Mutating a minibinder against ribosomal protein uS8

The target was small ribosomal subunit protein uS8 from Candidatus Woykebacteria.

Target sequence: MISDPIADMLTTIKNGYMAKKEVVRVPSSEFKKKLLKKLVDLEYIKSVIVDDSGKKIDIELLYRNSSPGIVRVKRISKPSLRVYVSKKRLPKVSLLSTIILSTPAGLLTAFEARGKGVGGEVICEVW

Starting binder: HEVTKEEIREYINIVERAARKLKYYRKIGREENTEELREELKEAIEEFKELLEELRELIEEYRKQ

Computed backbone of the complex, before any changes:
Amino acid sequence: MISDPIADMLTTIKNGYMAKKEVVRVPSSEFKKKLLKKLVDLEYIKSVIVDDSGKKIDIELLYRNSSPGIVRVKRISKPSLRVYVSKKRLPKVSLLSTIILSTPAGLLTAFEARGKGVGGEVICEVW
Amino acid sequence: HEVTKEEIREYINIVERAARKLKYYRKIGREENTEELREELKEAIEEFKELLEELRELIEEYRKQ
Repeated sequence: MISDPIADMLTTIKNGYMAKKEVVRVPSSEFKKKLLKKLVDLEYIKSVIVDDSGKKIDIELLYRNSSPGIVRVKRISKPSLRVYVSKKRLPKVSLLSTIILSTPAGLLTAFEARGKGVGGEVICEVW
Repeated sequence: HEVTKEEIREYINIVERAARKLKYYRKIGREENTEELREELKEAIEEFKELLEELRELIEEYRKQ
């Protein structure tokens, strides 16, 4: 089995929401910090704190009237099979989910990527 | 089948998340103000109206039970 730390983190977050946890913890990496910051900005999670050692990230989960901030996740591009799209093949925006890409301009939603005229690697979809 | 209070509450949550997402898209659309984004935002607004109508129909169906 090929390791996928991003898929592992997304699963940990989803499982945390299913168990009604307030905080989950994952190993730190620079890419994870960037993705989690994007999820905070999109209000899918509440906050992110790197612990004093810098090796772990504490992820505070977000609930509104007991409703979880994330109900589903999908890892799209995986180490075993990368998925890239050009700007012309960017998925159409949806109000029900968010697709996040890794682009030359950073981590962007598909809507932001279209506005900046870039394509990229399709990282995940979040509901 | 019978519409439940839980189904209505779940749909309200969906609508609330959609509303926040639409607010986000409007912000980005103002910053990047392109014809492509304006058209896509128009479609998103129509999607939101459909969600509201579905919620309204669900509530009306519940009240008829």

All structures and binding effects were computed with a model rather than measured.

1. The R17M+Y24L variant was predicted to perform worse than the starting design. In the binder's first helix, Tyr24 had hydrogen-bonded to target Thr109 and Glu112 and rested against Leu42. Leucine, lacking the ring and hydroxyl, only grazed Leu42. Position 17 made little contact either way, so losing the tyrosine was the likelier cause.

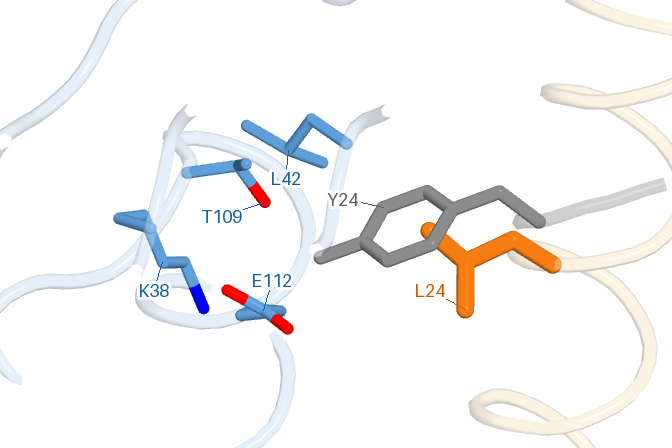
Y24L near target Leu42, Thr109 and Glu112, with the old side chain gray, the new one orange and target residues blue. These views use one predicted model apiece and draw its polar contacts as dashes; the description keeps to bonds found in a majority of the models.

2. The model suggested that K21E+Y25R+E32N left affinity about where it was. Glu21 lost the lysine's hydrogen bonds to target Tyr44, Ser97 and Thr98, and Asn32 lost a salt bridge to target Lys116. Arg25 kept the tyrosine's contacts with target Leu95 and Phe111 and added a backbone hydrogen bond to Val93, perhaps compensating.

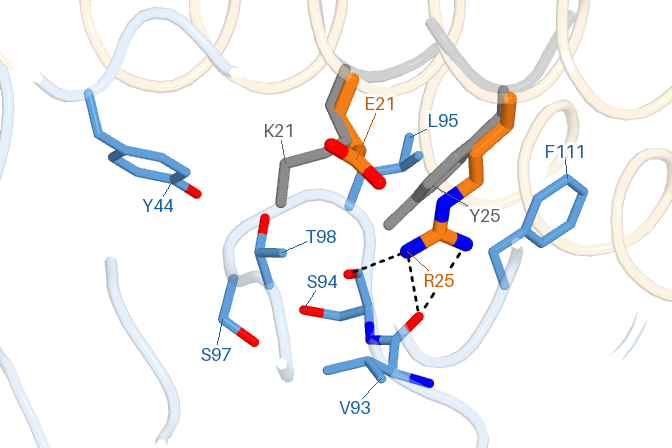
Y25R and K21E with target Tyr44, Val93, Leu95 and Phe111.

3. In silico, A18L+R20Y lowered affinity sharply, and the model could not place the binder reliably. Ala18 had sat against target Leu95, and Arg20 beside the like-charged target Arg64. Leucine may have been too bulky at 18, but there were no dependable contacts to check.

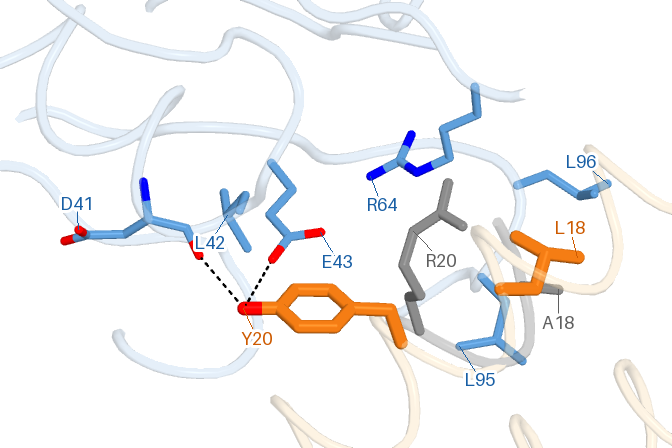
R20Y and A18L near target Arg64 and Leu95.

4. K21E+L37I was predicted to perform far worse than the current lead, still the starting design. This time Glu21 kept the hydrogen bonds to target Tyr44 and Thr98. In the second helix, Ile37 retained leucine's contacts with target Phe111 and Gly115 but lost Arg114. These modest changes did not explain so large a drop.

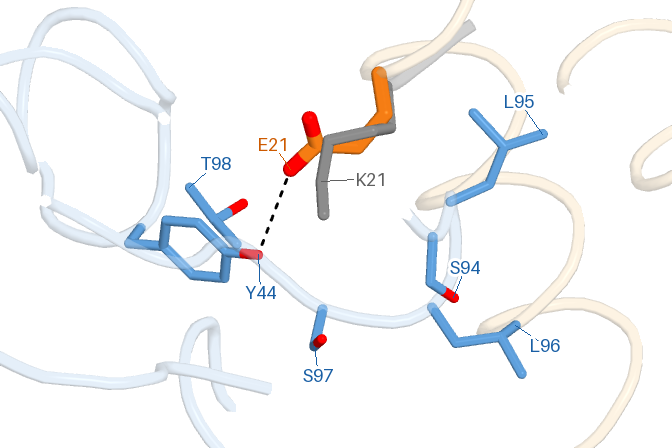
K21E with target Tyr44, Leu95 and Thr98.

5. Modelling indicated that F48A+L51M left affinity essentially unchanged. Phe48 and Leu51, in the second helix, had leaned on target Leu95 and Leu96 respectively. Their replacements only brushed that loop, suggesting that neither contact was essential.

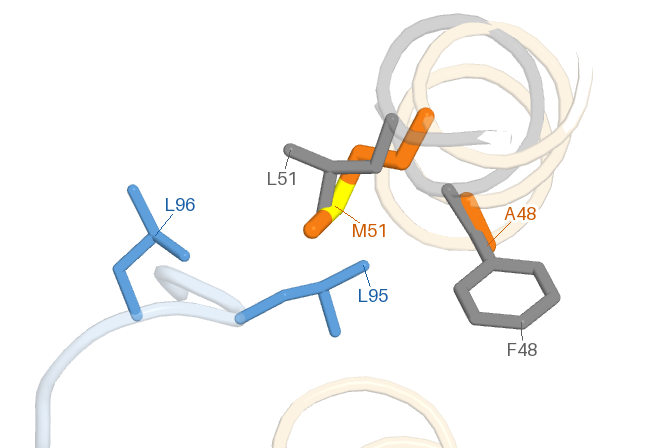
L51M and F48A beside target Leu95 and Leu96.

6. R20Y+Y24F+L37E was expected to lower affinity. Tyr20 traded the contact with target Arg64 for Leu42, Glu43 and a backbone hydrogen bond to Asp41. Phe24 stayed against target Leu42 and Glu112 but had no hydroxyl for hydrogen bonding, while Glu37 put a charge beside target Phe111. Either could have cost more than Tyr20 gained.

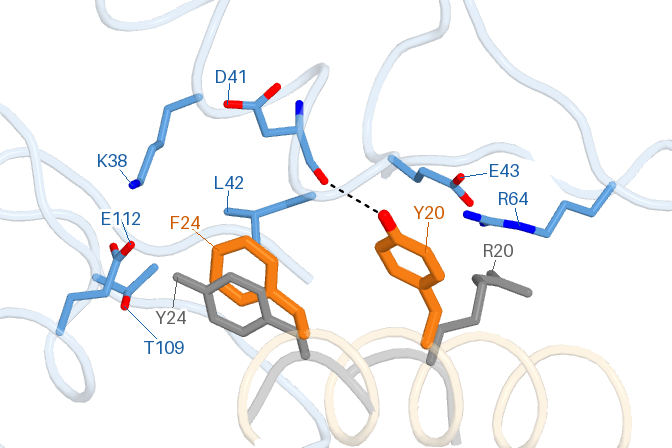
Y24F and R20Y near target Asp41, Leu42, Arg64 and Glu112.

7. The K21L+L37A variant performed on a par with the current lead in the prediction. Leu21 gave up the lysine's hydrogen bonds but stayed against target Leu95, a natural hydrophobic partner. Ala37 scarcely reached target Phe111 and Gly115. Both mutations may have been neutral, or they may have offset each other.

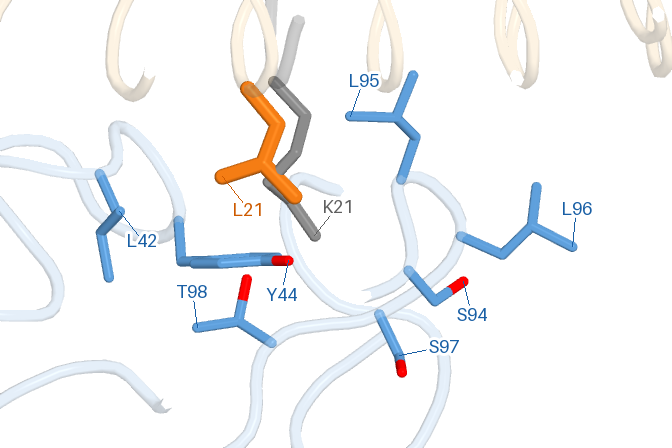
K21L with target Tyr44, Leu95 and Thr98.

8. The model suggested that K21L+G29A raised affinity, and this variant became the current lead. Leu21 again lay against target Leu95, while alanine's methyl at 29 turned a marginal contact with target Phe111 into a firm one. Alanine also generally suits helices better than glycine. With Leu37 also retained this time, the gain could not be assigned to one mutation.

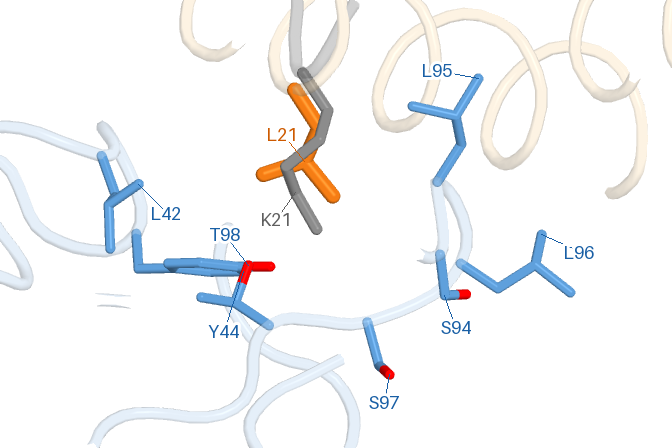
K21L beside target Leu95 and Ser97.

9. In silico, E36G+L37A did not appreciably alter affinity. Both shortened residues lost contact with target Arg114, and Ala37 only skimmed Phe111 and Gly115. Binder Leu41 now met target Phe111, possibly covering part of the loss.

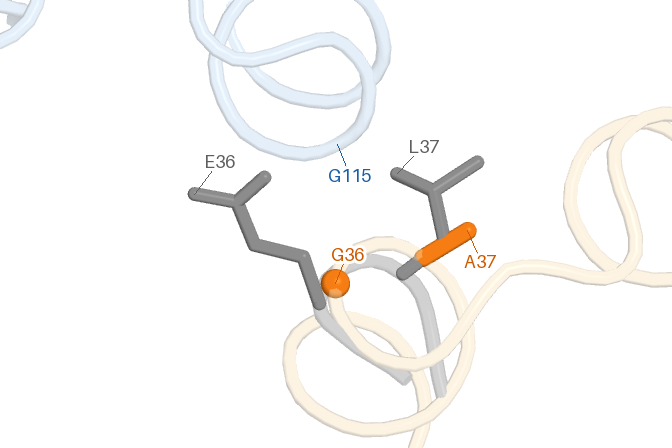
L37A and E36G near target Gly115, with the old binder overlaid on the new pose.

10. E43D+E47I was predicted to perform about as well as the current lead. The shorter Asp43 lost the salt bridge to target Lys92. Ile47 exchanged a hydrogen bond to the target's Leu95 backbone for hydrophobic contact with Val93, while still touching Leu95. Neither polar interaction appeared indispensable.

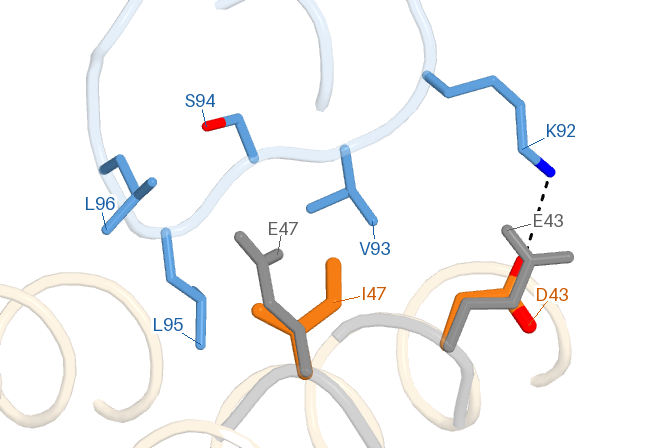
E47I and E43D with target Lys92, Val93 and Leu95.

11. According to the model, R17H+A44L left affinity higher than before, making this the current lead. Arg17 had hardly engaged the target, whereas His17 lay against target Tyr44 and hydrogen-bonded to it. In the second helix, Ala44 had reached only target Leu95, but leucine also met Val93, Ser94 and Phe111, apparently filling spare room on a hydrophobic patch. Either mutation or both could have helped.

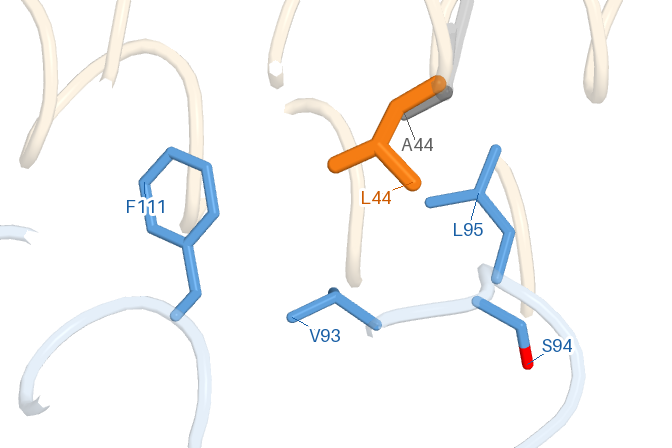
A44L with target Val93, Ser94, Leu95 and Phe111.

12. The computed affinity of E36K+E40K+E47K was little changed. Lys40 replaced a salt bridge to target Arg114 with a like-charge pairing, though it still touched Phe111. Lys36 drew back from Arg114, and Lys47 left the interface. These acidic residues seemed to contribute less than their contacts implied.

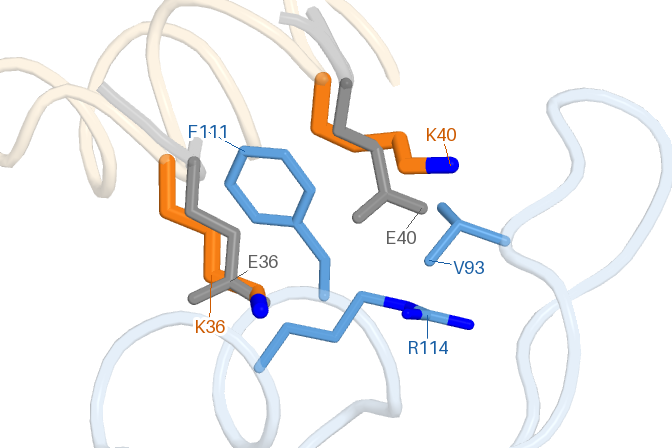
E40K and E36K near target Phe111 and Arg114.

13. The L21E+L37A variant was predicted to perform worse than the current lead. Glu21 made hydrogen bonds to target Tyr44 and Thr98 and still touched Leu95, while Ala37 lost most of its contact. Since L37A had been tolerated in variants 7 and 9, Glu21 was the likelier culprit. Its hydrogen bonds may not have repaid the cost of burying a charge beside Leu95.

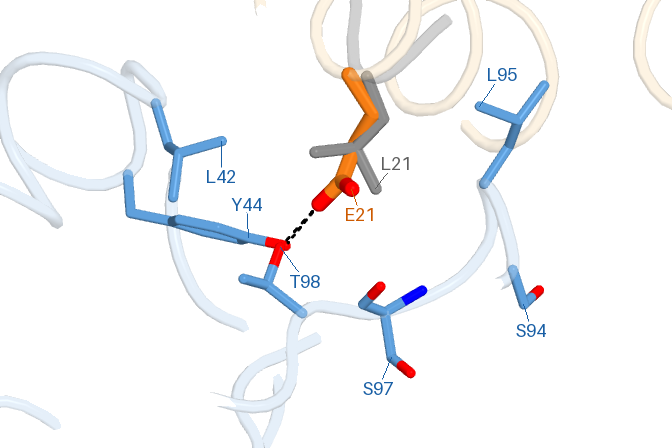
L21E with target Tyr44, Leu95 and Thr98.

14. The model suggested that Y24K+E40R+L41R left affinity far lower. Lys24 formed a salt bridge with target Glu43 but lost the tyrosine's hydrogen bonds to Lys38 and Glu112. Arg40 faced the like-charged target Arg114, and position 41 remained marginal. Because a positive charge at 40 had been tolerated in variant 12, suspicion fell more on losing Tyr24, although Arg41 could also have disturbed the binder's fold.

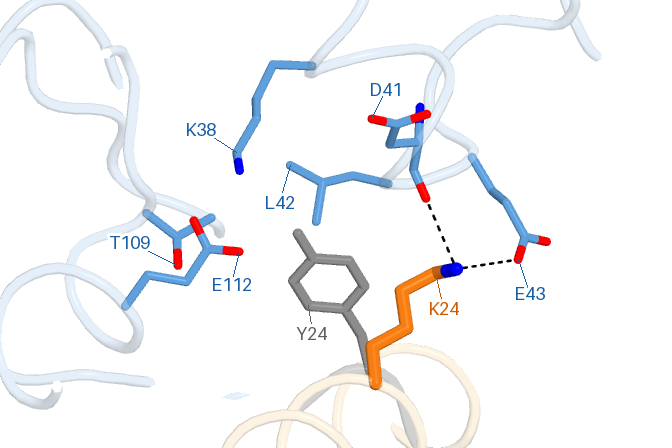
Y24K near target Lys38, Leu42, Glu43 and Glu112.

15. In silico, R26E+L37S made little difference to affinity. Position 26 had no lasting target contact in either form. Ser37 lost target Gly115 and only grazed Phe111, further evidence that a small residue was acceptable there.

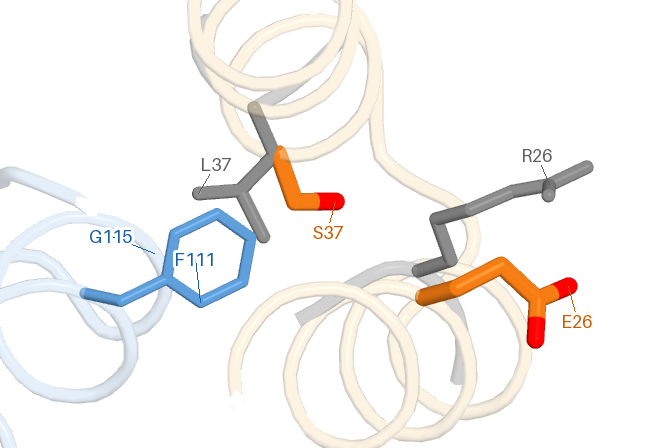
L37S and R26E, with target Phe111 and Gly115.

16. Y11F+E32I+E40L was predicted to outperform the current lead and took its place. Position 11 stayed off the interface. Ile32 gave up a salt bridge to target Lys116 and settled against Gly115, while Leu40 gave up one to Arg114 and kept Val93 and Phe111. Nonpolar side chains plausibly suited this surface better than glutamates, though no mutation was tested alone.

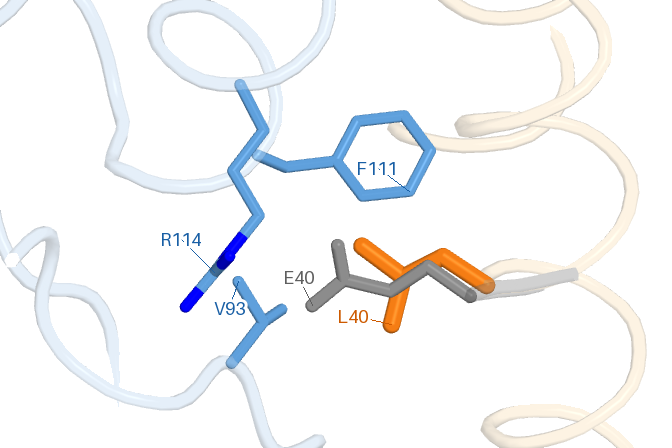
E40L with target Val93, Phe111 and Arg114.

17. Modelling indicated that A18D+L40K left affinity far lower, with no trustworthy binding arrangement. Both mutations introduced charges where the binder had met hydrophobic target residues, Leu95 for Ala18 and Val93 and Phe111 for Leu40. Lys40 had been tolerated in variant 12, albeit in place of glutamate, which pointed more toward Asp18.

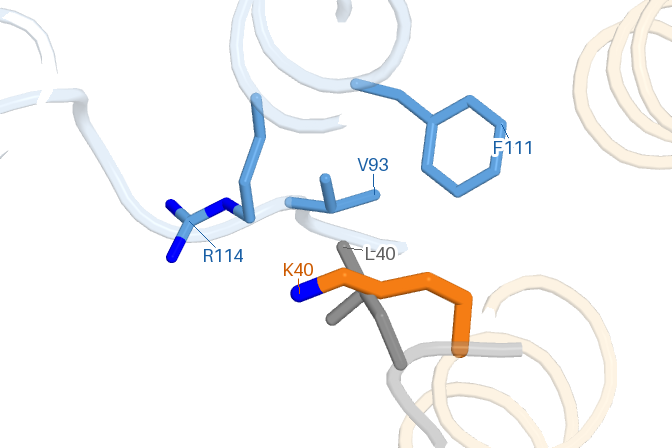
L40K near target Val93, Phe111 and Arg114.

18. L22Q+L37E+E47D was expected to lower affinity greatly. Gln22 nearly lost the contact with target Leu95, and the shorter Asp47 no longer reached Ser94 or Leu95. Glu37 sat against target Phe111 without pairing with Arg114. The likely cause was more polar side chains around the hydrophobic patch, but their individual effects could not be separated.

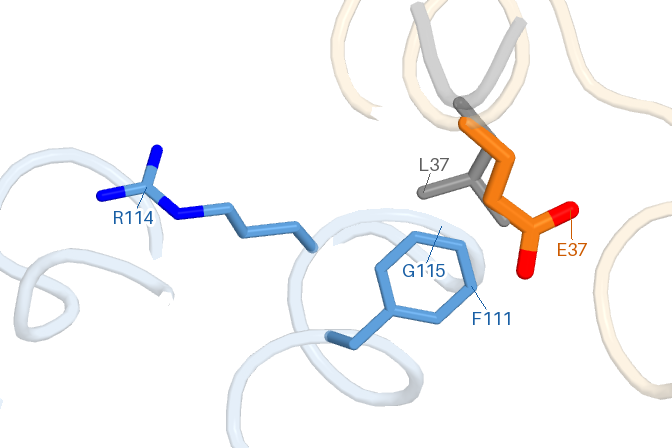
L37E with target Phe111, Arg114 and Gly115.

The best design overall was variant 16, carrying Y11F+R17H+L21... 

Final binder: HEVTKEEIREFINIVEHAARLLKYYRKIAREINTEELRELLKELIEEFKELLEELRELIEEYRKQ

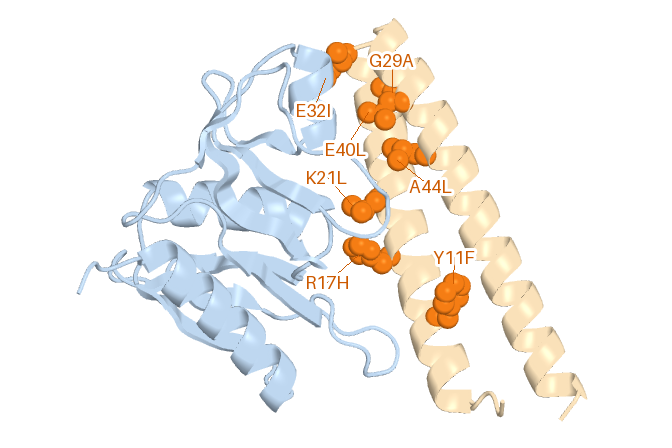
The final complex, with the target pale blue, the binder pale orange and side chains that differ from the start as orange spheres.

Written in full against the starting sequence, its mutations were Y11F+R17H+K21L+G29A+E32I+E40L+A44L. It was predicted to bind far better than the start, with a confidently modelled interface.

The predictions favored hydrophobic coverage of target Val93, Leu95 and Phe111 by both binder helices. That meant leucines at binder positions 21, 22, 40 and 44, alanines at 18 and 29, and Ile32 against target Gly115. Binder Tyr25 also spanned the patch, although arginine was tolerated there in one combination. Beside the patch, the predictions favored rings that could hydrogen-bond, with binder His17 meeting target Tyr44 and binder Tyr24 meeting target Lys38 and Glu112.

They argued against replacing binder Tyr24, putting a bulky or charged residue at 18, or exchanging Leu21 for glutamate. Position 37 accepted leucine, alanine or serine, whereas glutamate and isoleucine appeared only in variants predicted to bind more weakly. Salt bridges to target Lys92, Arg114 and Lys116 looked dispensable. Since every variant combined mutations, these preferences remained inferences from computed results.